# A minibinder against the strand face of an EF-hand domain-containing protein

An exposed phenylalanine is the landmark of this site: a broad aromatic ring on a strand face that also offers valine, leucine, threonine and asparagine side chains. The target is an EF-hand domain-containing protein from Pseudoalteromonas, and the sequence shown may be one domain of it. Both the structures and the verdicts on binding are computed, not measured.

Target sequence: MPYMKNYLLSAATLGLLSTSTLANAHLMVAEHGTLNFIDNNVFIVLSIPMSAFKRVDENKDGKVSIIEFNAHKKLIAKRVKKNVYLADHQYKFTIDGLLLNPEASHTHKSNNIDQVTITGRYSLPSKLTKVNFNVKLFSNNEHKQHYQITAVNKTQKLTHQFELSPMSPFSKVFTN

Starting binder sequence: MDEEEAKIYLENLKFLRIFMKDDKETGDYSEEVRKLVRKAYKSLRKRLKKYLKENGLSEEVLN

Predicted complex (target, then binder):
């Protein structure tokens, strides 16, 4: 019986590795982010596609200039605080010290903003042991609908990677 | 940027530096994440430097 269990587990592992190859191909186009836990603070860095921010394009040319970005900076920040959060079963934790860094595209004759890199932190209660990370900001561009998140807990020396997408816009930060 | 916001940014900067230093030893970040974090650190530092200069404050706190 132990050897039968080991063979079945091995076969399931190989099958999962095959599906992981397809998932890895999807991750090659992912936007990246990190959650860095130390004590009661969580420091976030996240790249968000500019196209995830609907109705920022005032002239409707499908492009967002630095001028248009700056004109909507407060609206963009408000949408990030609302839609990029940590939560447990009772509370939602929003970003403090949010900084928006527009990333210009260098394609052709325009310096359109392609992405916004955000930084900030979450302050958590000292006894909080389980949180999930939520991102409710997705581009309509199918190649820009995935976030690959790396979570690091400095005190416990834990690292966990997970993906968010429109079909799964939240995940437990750590599985344990 | 006001004074309270600058204090939060400074805390974020100091902790990003710690995680970047730890990554050199642990290798927790992928190359893509490492590049993202480094860029975020530089942007945050630049914004704080501008604030300090505009208000005639010492830049030593950035080190």
């Amino acid at each position: 019986m132990p050897y039968m269990k080991n063979y079945l587990l091995s076969a399931a592992t190989l099958g999962l590795l095959s599906t992981s190859t397809l998932a890895n191909a999807h991750l090659m186009v992912a936007e990246h982010g990190t959650l860095n836990f130390i004590d009661n603070n969580v420091f976030i860095v996240l790249s968000i596609p500019m196209s995830a921010f609907k109705r920022v394009d005032e002239n409707k040319d499908g492009k967002v200039s630095i001028i248009e970005f700056n004109a909507h900076k407060k609206l963009i920040a408000k949408r990030v605080k609302k839609n990029v959060y940590l939560a447990d079963h009772q509370y939602k934790f929003t970003i403090d010290g949010l900084l928006l860094n527009p990333e210009a595209s260098h394609t052709h004759k325009s310096n359109n903003i392609d992405q916004v890199t955000i930084t900030g932190r979450y302050s958590l209660p000292s006894k909080l042991t389980k949180v999930n990370f939520n991102v409710k900001l997705f581009s309509n561009n199918e190649h820009k609908q995935h976030y690959q998140i790396t979570a690091v807990n400095k005190t416990q020396k834990l690292t966990h990677q997970f993906e968010l997408s429109p079909m799964s816009p939240f995940s437990k930060v750590f599985t344990n | 940027m006001d004074e309270e916001e600058a204090k939060i940014y400074l805390e974020n900067l100091k902790f990003l530096r710690i995680f970047m230093k730890d990554d050199k030893e642990t290798g927790d970040y992928s190359e893509e994440v490492r590049k993202l974090v480094r860029k975020a650190y530089k942007s945050l530092r630049k914004r704080l430097k501008k604030y300090l200069k505009e208000n005639g404050l010492s830049e030593e706190v950035l080190n």

The landmark is the target's Phe43. The 63-residue binder meets it with helix 1, which also reaches target Leu99, Arg121 and Lys154. Helix 2 covers target His32, Val45 and Glu103, and a loop between the helices touches target Val152 and Thr159. All mutations below are in the binder. Each variant is compared with the baseline, the best design so far, and replaces it only if predicted to be better.

## 1. L36F/R47L

Leu36, in helix 2, rests on target His32 and Val45. Arg47, further along that helix, touches target Leu99 but sits near Lys73, a like charge. The double mutation is predicted to be severely damaging, so the baseline stays. The model gives no reliable placement for either new side chain. Phe36 may be too bulky for the space Leu36 fills, but the pair cannot be separated.

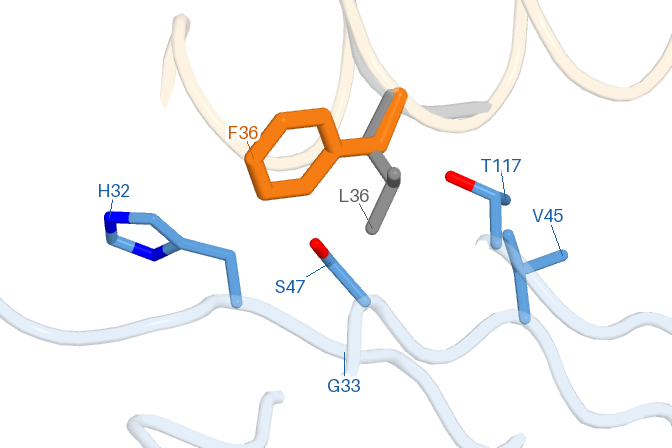
Close-up of L36F laid onto the earlier design's pose, with the old side chain gray, the new one orange and target residues including His32, Val45 and Thr117 blue. Throughout, dashed lines are the polar contacts of just the one model drawn; the description keeps to bonds found in a majority of the models.

## 2. L16V/L36Q

Leu16, in helix 1, only grazes target Val45, while Leu36 covers Val45 and His32. This variant falls far behind in the prediction, and the baseline is kept. Val16 now touches target Phe43 and Gln36 touches Thr117, but Asn12 loses Phe43 and Ala40 loses Val45. A polar amide is probably a poor partner for Val45, though L16V may share the blame.

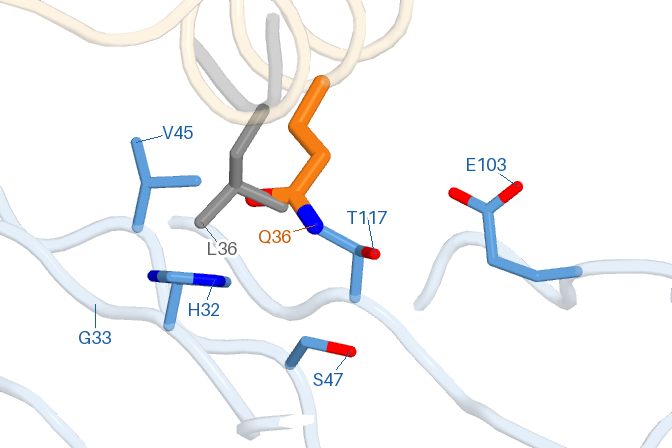
Close-up of L36Q with target residues His32, Val45, Glu103 and Thr117.

## 3. L36Y/K39N

Leu36 has the contacts described above; Lys39, also in helix 2, forms a salt bridge with target Glu103. Together the mutations are expected to hurt binding badly, and the baseline does not change. Tyr36 moves to target Ser47, and Asn39 keeps only a hydrogen bond to Glu103. Losing both the nonpolar contact and the charge pairing is a plausible cause, in unknown proportion.

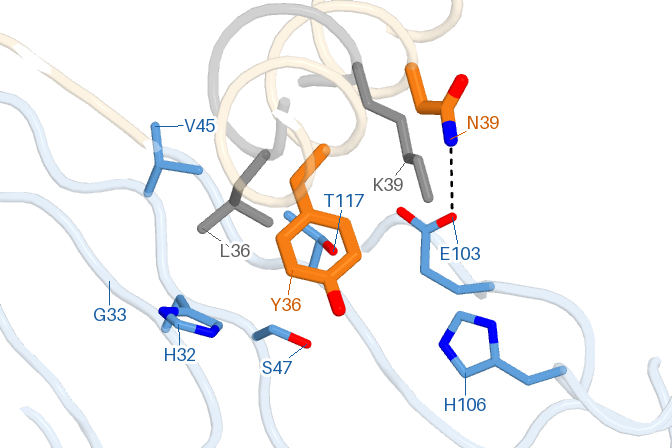
Close-up of L36Y/K39N with target residues His32, Val45, Ser47 and Glu103.

## 4. N12Y

Asn12, in helix 1, lies against target Phe43. Replacing it with tyrosine is predicted to diminish binding greatly, so the variant is dropped. Tyr12 actually touches more: Phe43, Thr119 and Gly120, plus a side-chain hydrogen bond to the backbone of Ile44. The binder's pose shifts, however, which suggests that the large side chain is accommodated only by moving the binder.

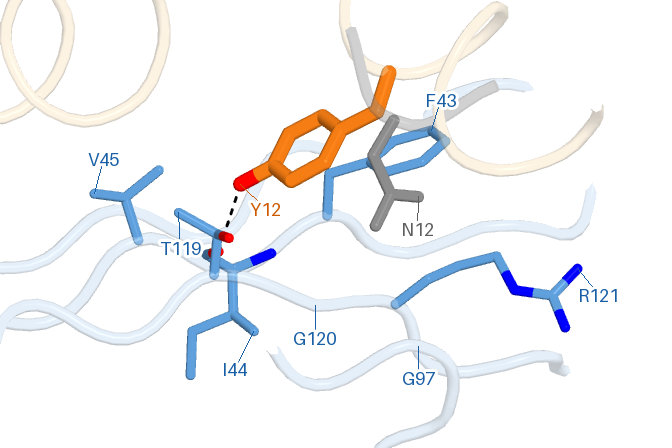
Close-up of N12Y with target residues Phe43, Ile44, Thr119 and Gly120.

## 5. L44V/R47L

Leu44 and Arg47, both in helix 2, touch target Leu99, and Arg47 also sits near Lys73. The variant underperforms by a wide margin in silico, leaving the baseline in place. Val44 and Leu47 both still touch Leu99, and the like charge near Lys73 is gone. These contacts do not explain so large a loss, and neither mutation can be singled out.

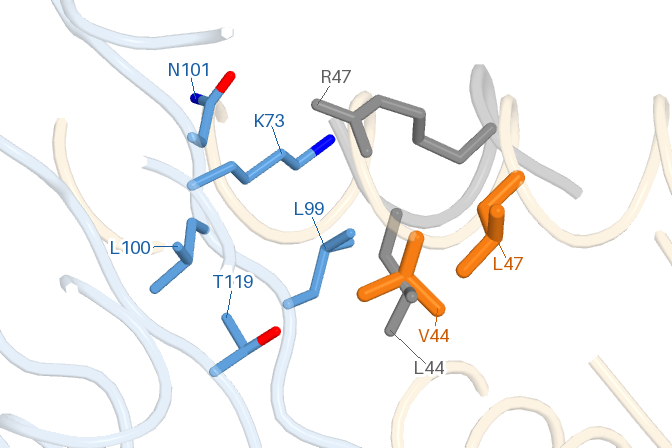
Close-up of L44V/R47L with target residues Lys73, Leu99 and Asn101.

## 6. E32L

Glu32, near the start of helix 2, rests on target His32. Leucine here is predicted to be damaging, though less drastically than the earlier variants, and the baseline holds. Leu32 reaches target Met28 and Val29 as well as His32, so contact is gained, not lost. One possible reading is that a polar side chain suits the position beside His32 better.

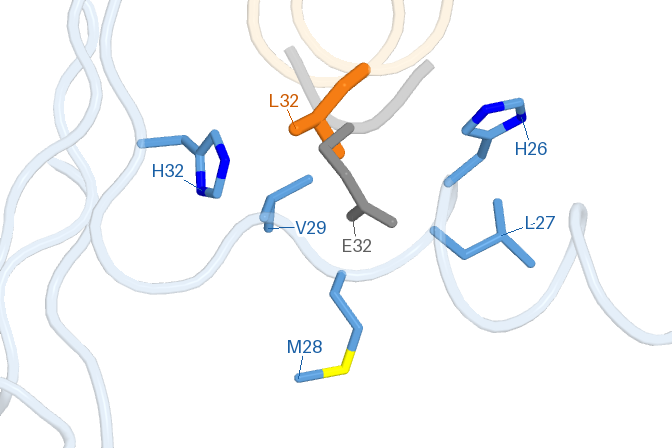
Close-up of E32L with target residues Met28, Val29 and His32.

## 7. L16Y/F19Y

Both residues are in helix 1. Leu16 barely reaches target Val45; Phe19 covers Asn36, Ile38 and Lys154. The pair comes out far behind in the prediction and is not carried forward. Tyr16 gains Val45, Thr119 and a side-chain hydrogen bond to the backbone of Ile44, but Tyr19 keeps only Asn36. The added hydroxyls may be costly to bury, although the mutations are not tested separately.

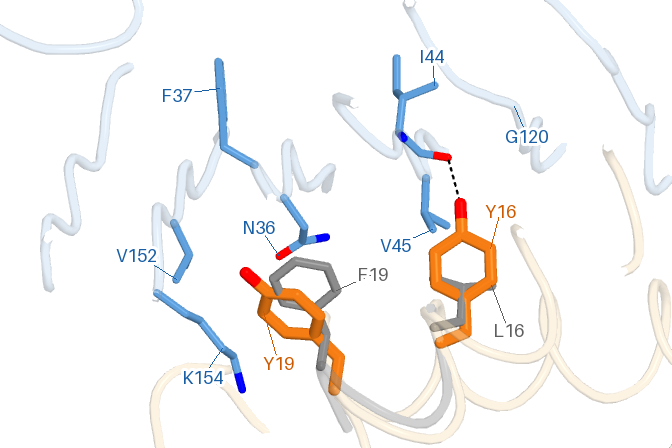
Close-up of L16Y/F19Y with target residues Asn36, Ile44, Val45 and Lys154.

## 8. F15I/S30T

Phe15, in helix 1, touches target Ile38 and Phe43. Ser30, in the loop, has no steady partner. This variant outperforms the baseline in silico and becomes the new one. Ile15 keeps Phe43 but not Ile38, while Thr30 makes faint contact with Thr150 and Gln161. Nearby, Ile8 gains Leu99 and Phe19 gains Phe43. The smaller Ile15 may let its neighbors settle better, but S30T could also contribute.

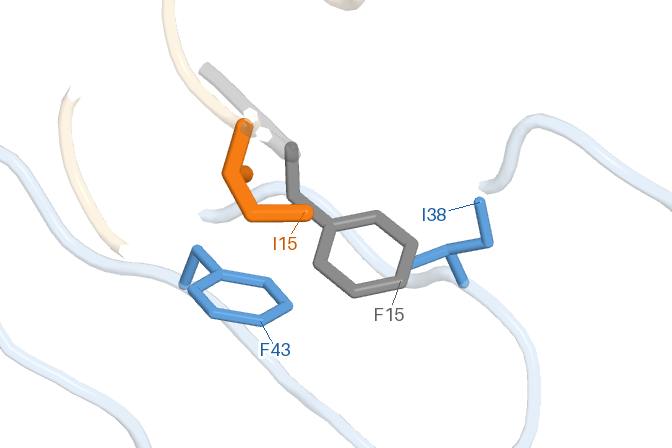
Close-up of F15I with target residues Ile38 and Phe43.

## 9. Y9L/L36A

In the new baseline, Tyr9 of helix 1 touches target Leu99, and Leu36 still covers His32 and Val45. The double mutation is predicted to be heavily damaging, so the baseline is retained. Neither new side chain has a placement that can be trusted. Both mutations remove bulk from nonpolar contacts, a likely but unproven reason.

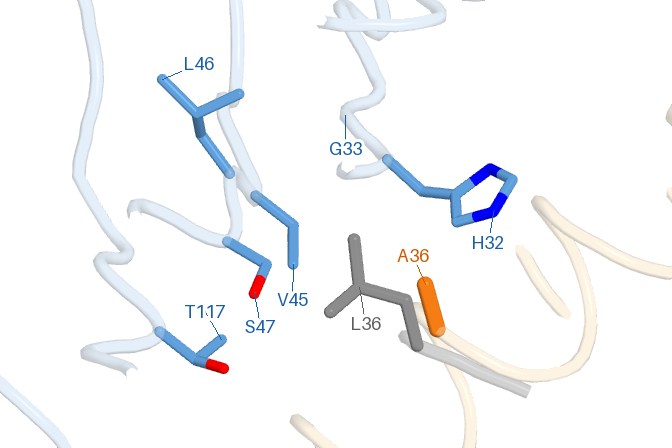
Close-up of L36A with target residues His32, Gly33, Val45 and Thr117.

## 10. E32A/A40N

Glu32 lies on target His32; Ala40, one face of helix 2 further on, lightly touches Val45, Thr117 and Thr119. Binding is expected to suffer greatly, and the variant is set aside. Ala32 still meets His32, and Asn40 gains Thr117 and a hydrogen bond to Asn101, but Phe19 loses Asn36. Putting a larger, polar side chain at position 40 may disturb the packing; E32A remains a second suspect.

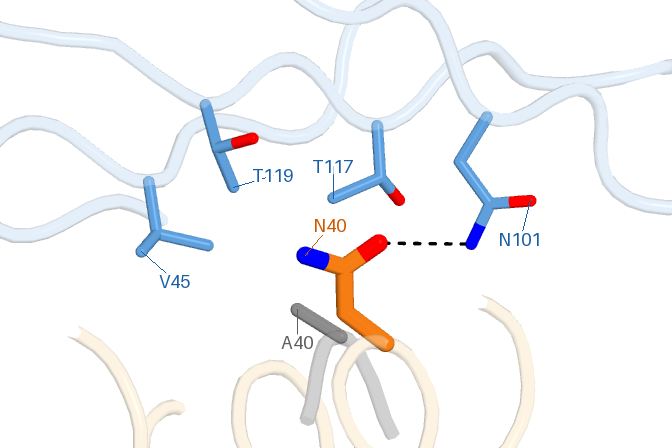
Close-up of A40N with target residues Val45, Asn101, Thr117 and Thr119.

## 11. E11K/I18L

Glu11, in helix 1, forms a salt bridge with target Arg121, while Ile18 only brushes Lys154. The prediction puts this variant far behind, and the baseline survives. Lys11 now sits against Arg121, positive beside positive, and Leu18 brushes Ile38 instead. Charge repulsion is the likeliest reason, though I18L is not excluded.

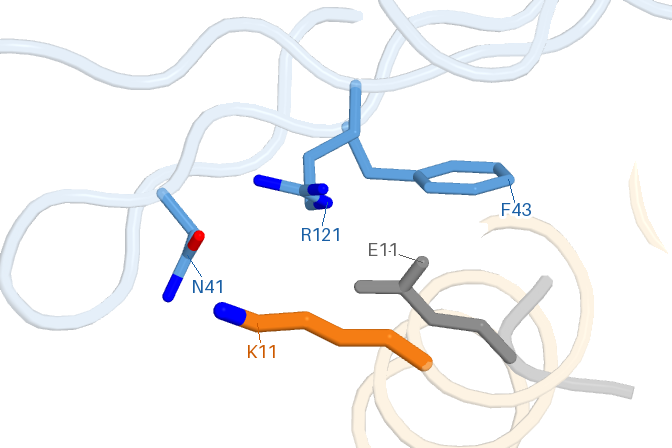
Close-up of E11K with target residues Asn41, Phe43 and Arg121.

## 12. L36I

Leu36 is changed alone here, starting from its usual contacts with target His32 and Val45. Isoleucine is predicted to be damaging, a plain loss but not an extreme one, and the baseline remains. Ile36 touches the same two residues. Since size and polarity barely change, the difference may lie in side-chain shape, which the contacts cannot confirm.

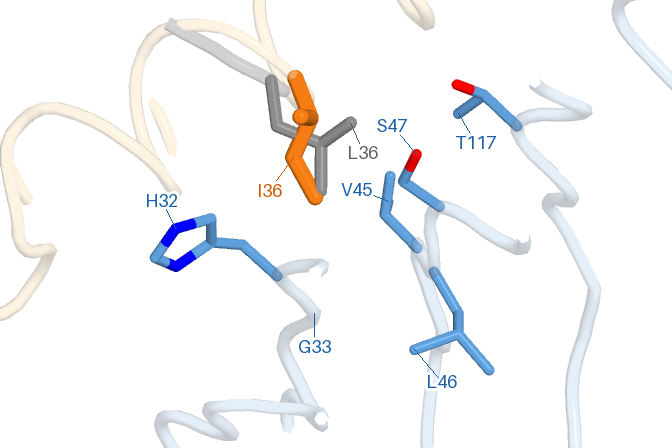
Close-up of L36I with target residues His32, Gly33, Val45 and Ser47.

## 13. N12H

In this baseline, Asn12 only grazes target Gly97, Leu99, Thr119 and Gly120. Histidine is predicted to be advantageous, and the variant becomes the baseline. His12 settles on Phe43 and Thr119, even as Ile8 gives up Leu99 and Phe19 gives up Phe43. A compact aromatic ring that is still polar may suit this mixed patch.

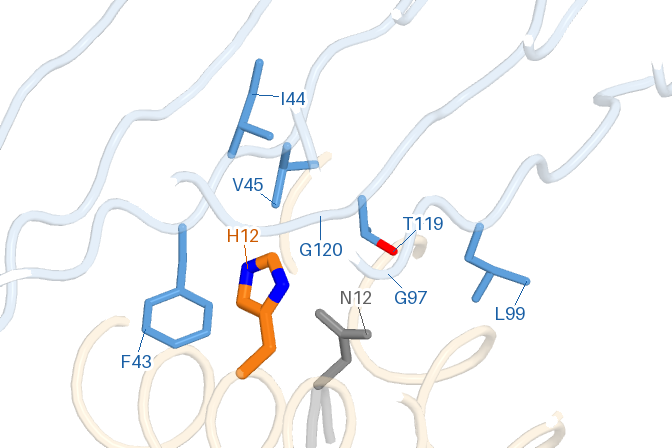
Close-up of N12H with target residues Phe43, Leu99, Thr119 and Gly120.

## 14. H12F/F19Y

His12 now covers target Phe43 and Thr119; Phe19 has only light contact with Thr34, Asn36 and Val152. The pair is predicted to diminish binding sharply, so His12 and Phe19 stay. Phe12 spreads over Phe43, Ile44, Val45, Thr119 and Gly120. Tyr19 touches Asn36, Val152 and Lys154, with side-chain hydrogen bonds to the backbone of Phe37 and Lys154. More contact accompanies a worse result, and the contacts do not say why.

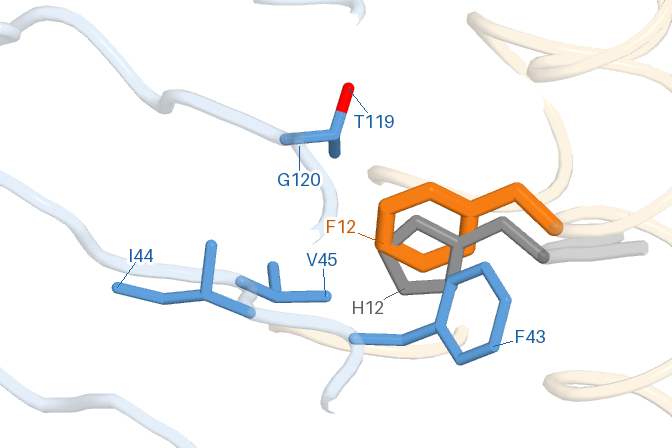
Close-up of H12F with target residues Phe43, Val45, Thr119 and Gly120.

## 15. F19L/E32N

Phe19 touches target Thr34, Asn36 and Val152 lightly, and Glu32 rests on His32. Here the variant comes out ahead in the prediction and is adopted as the baseline. The pose shifts: Leu19 meets Asn36 and Phe43, while Asn32 keeps His32 and adds a side-chain hydrogen bond to the backbone of Met28. That polar contact may help, but the gain belongs to the pair.

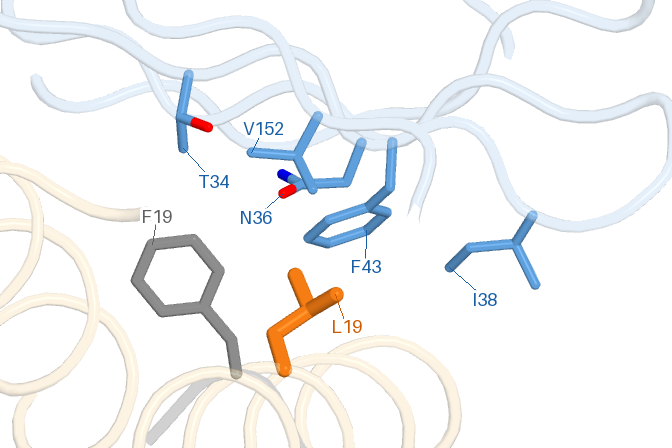
Close-up of F19L with target residues Asn36, Ile38, Phe43 and Val152.

## 16. D28E/K39Q

Asp28, in the loop, touches target Val152 and hydrogen-bonds to Thr159; Lys39 pairs with Glu103. The two mutations are predicted to be tolerated, with no meaningful change, so the baseline stands. Glu28 exchanges the Thr159 bond for a salt bridge with Lys154, while Glu25 loses its own. Gln39 still hydrogen-bonds to Glu103. Gains and losses may roughly cancel.

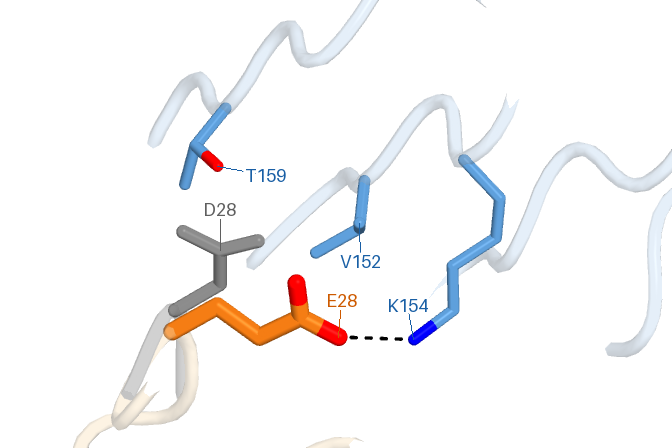
Close-up of D28E with target residues Val152, Lys154 and Thr159.

## 17. K35F

Lys35, in helix 2, barely reaches target Val29. Phenylalanine is predicted to leave binding about where it was, and the baseline is unchanged. Phe35 gains target Ala25, Met28 and Val29. Why this extra nonpolar contact brings no predicted benefit is not evident from the contacts.

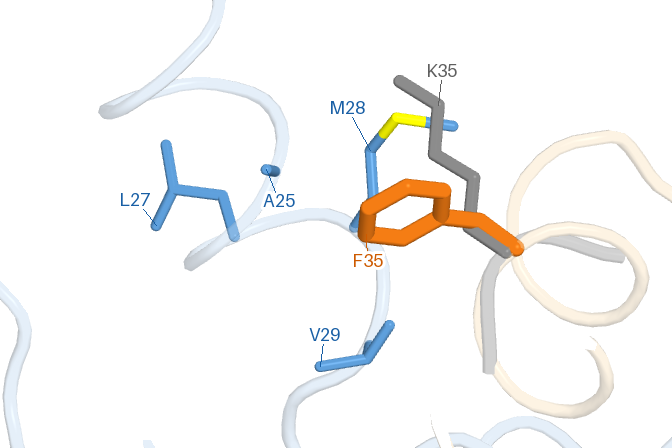
Close-up of K35F with target residues Ala25, Met28 and Val29.

## 18. I15L

Ile15, from the earlier F15I mutation, touches target Phe43. Leucine is predicted to be neutral, and the baseline keeps isoleucine. Leu15 also touches Phe43, while Leu44 trades Leu99 for Asn101. The two side chains are equal in size and both nonpolar, which fits the even result.

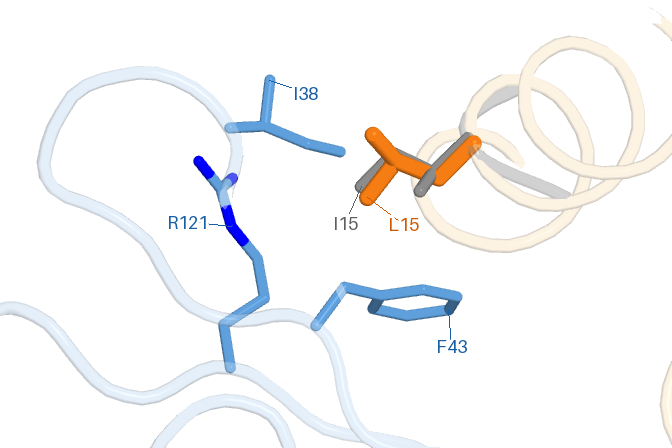
Close-up of I15L with target residues Ile38, Phe43 and Arg121.

## 19. L44F/R47K

Leu44 touches target Leu99; Arg47 hydrogen-bonds to Asn101 and touches Pro102. The variant is expected neither to help nor to hurt noticeably, so it does not replace the baseline. Phe44 covers Leu99, Asn101 and Thr119, and Lys47 keeps the Asn101 hydrogen bond but not Pro102. Retaining a positive, hydrogen-bonding side chain at position 47 may help explain the tolerance.

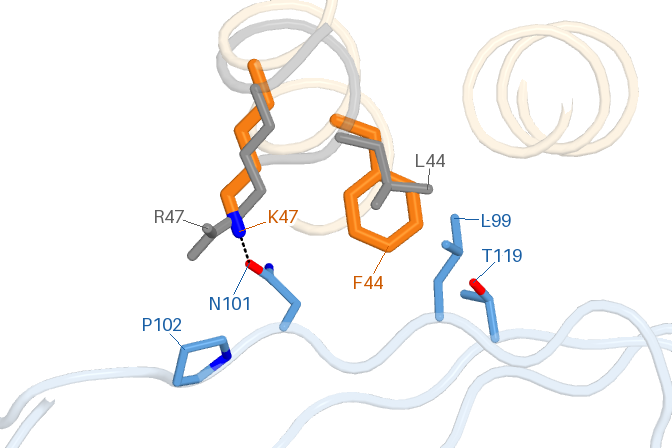
Close-up of L44F/R47K with target residues Leu99, Asn101, Pro102 and Thr119.

## The overall best design

The best design is the variant from section 15, carrying F15I/S30T, N12H and F19L/E32N. It is predicted to bind far better than the starting design, with a confidently modelled interface.

Final binder sequence: MDEEEAKIYLEHLKILRILMKDDKETGDYTENVRKLVRKAYKSLRKRLKKYLKENGLSEEVLN

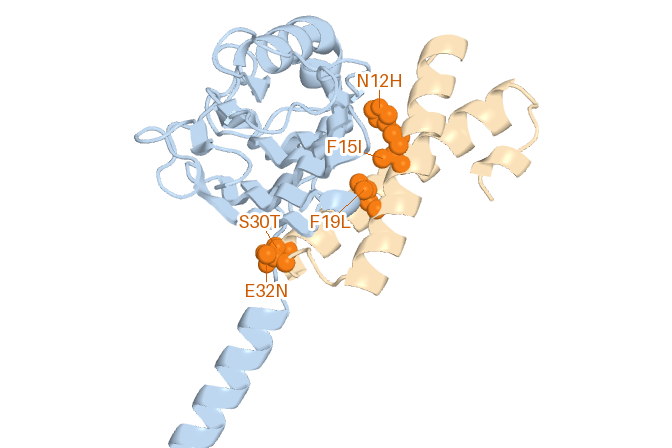
The whole final complex, with the target pale blue, the binder pale orange and the side chains that differ from the start shown as orange spheres.

## What this target wants from a binder

The predictions favor a fitted nonpolar core with polar and charged contacts around it. Leucine at position 36, over target His32 and Val45, is the clearest requirement: isoleucine alone is predicted to be worse, and Phe, Gln, Tyr and Ala all appear in strongly damaging pairs.

Around target Phe43, more bulk is not better. Position 12 favors histidine over asparagine, while tyrosine alone is strongly damaging and phenylalanine fails in a pair. Position 15 accepts isoleucine or leucine equally. Leucine at 19 belongs to an improved pair, whereas tyrosine there appears only in failing ones.

Beside target His32, position 32 seems to want a polar side chain: leucine is worse, and asparagine arrives with a gain it shares with F19L. Opposite target Arg121, a negative charge at position 11 looks right and a positive one risky, with I18L as a caveat. Near target Glu103, position 39 tolerates lysine or glutamine. At 47, arginine or lysine can hydrogen-bond to target Asn101, while both pairs containing leucine there do poorly.

Above all, avoid judging a mutation by contact count: several variants touch more of the target and are still predicted to bind worse.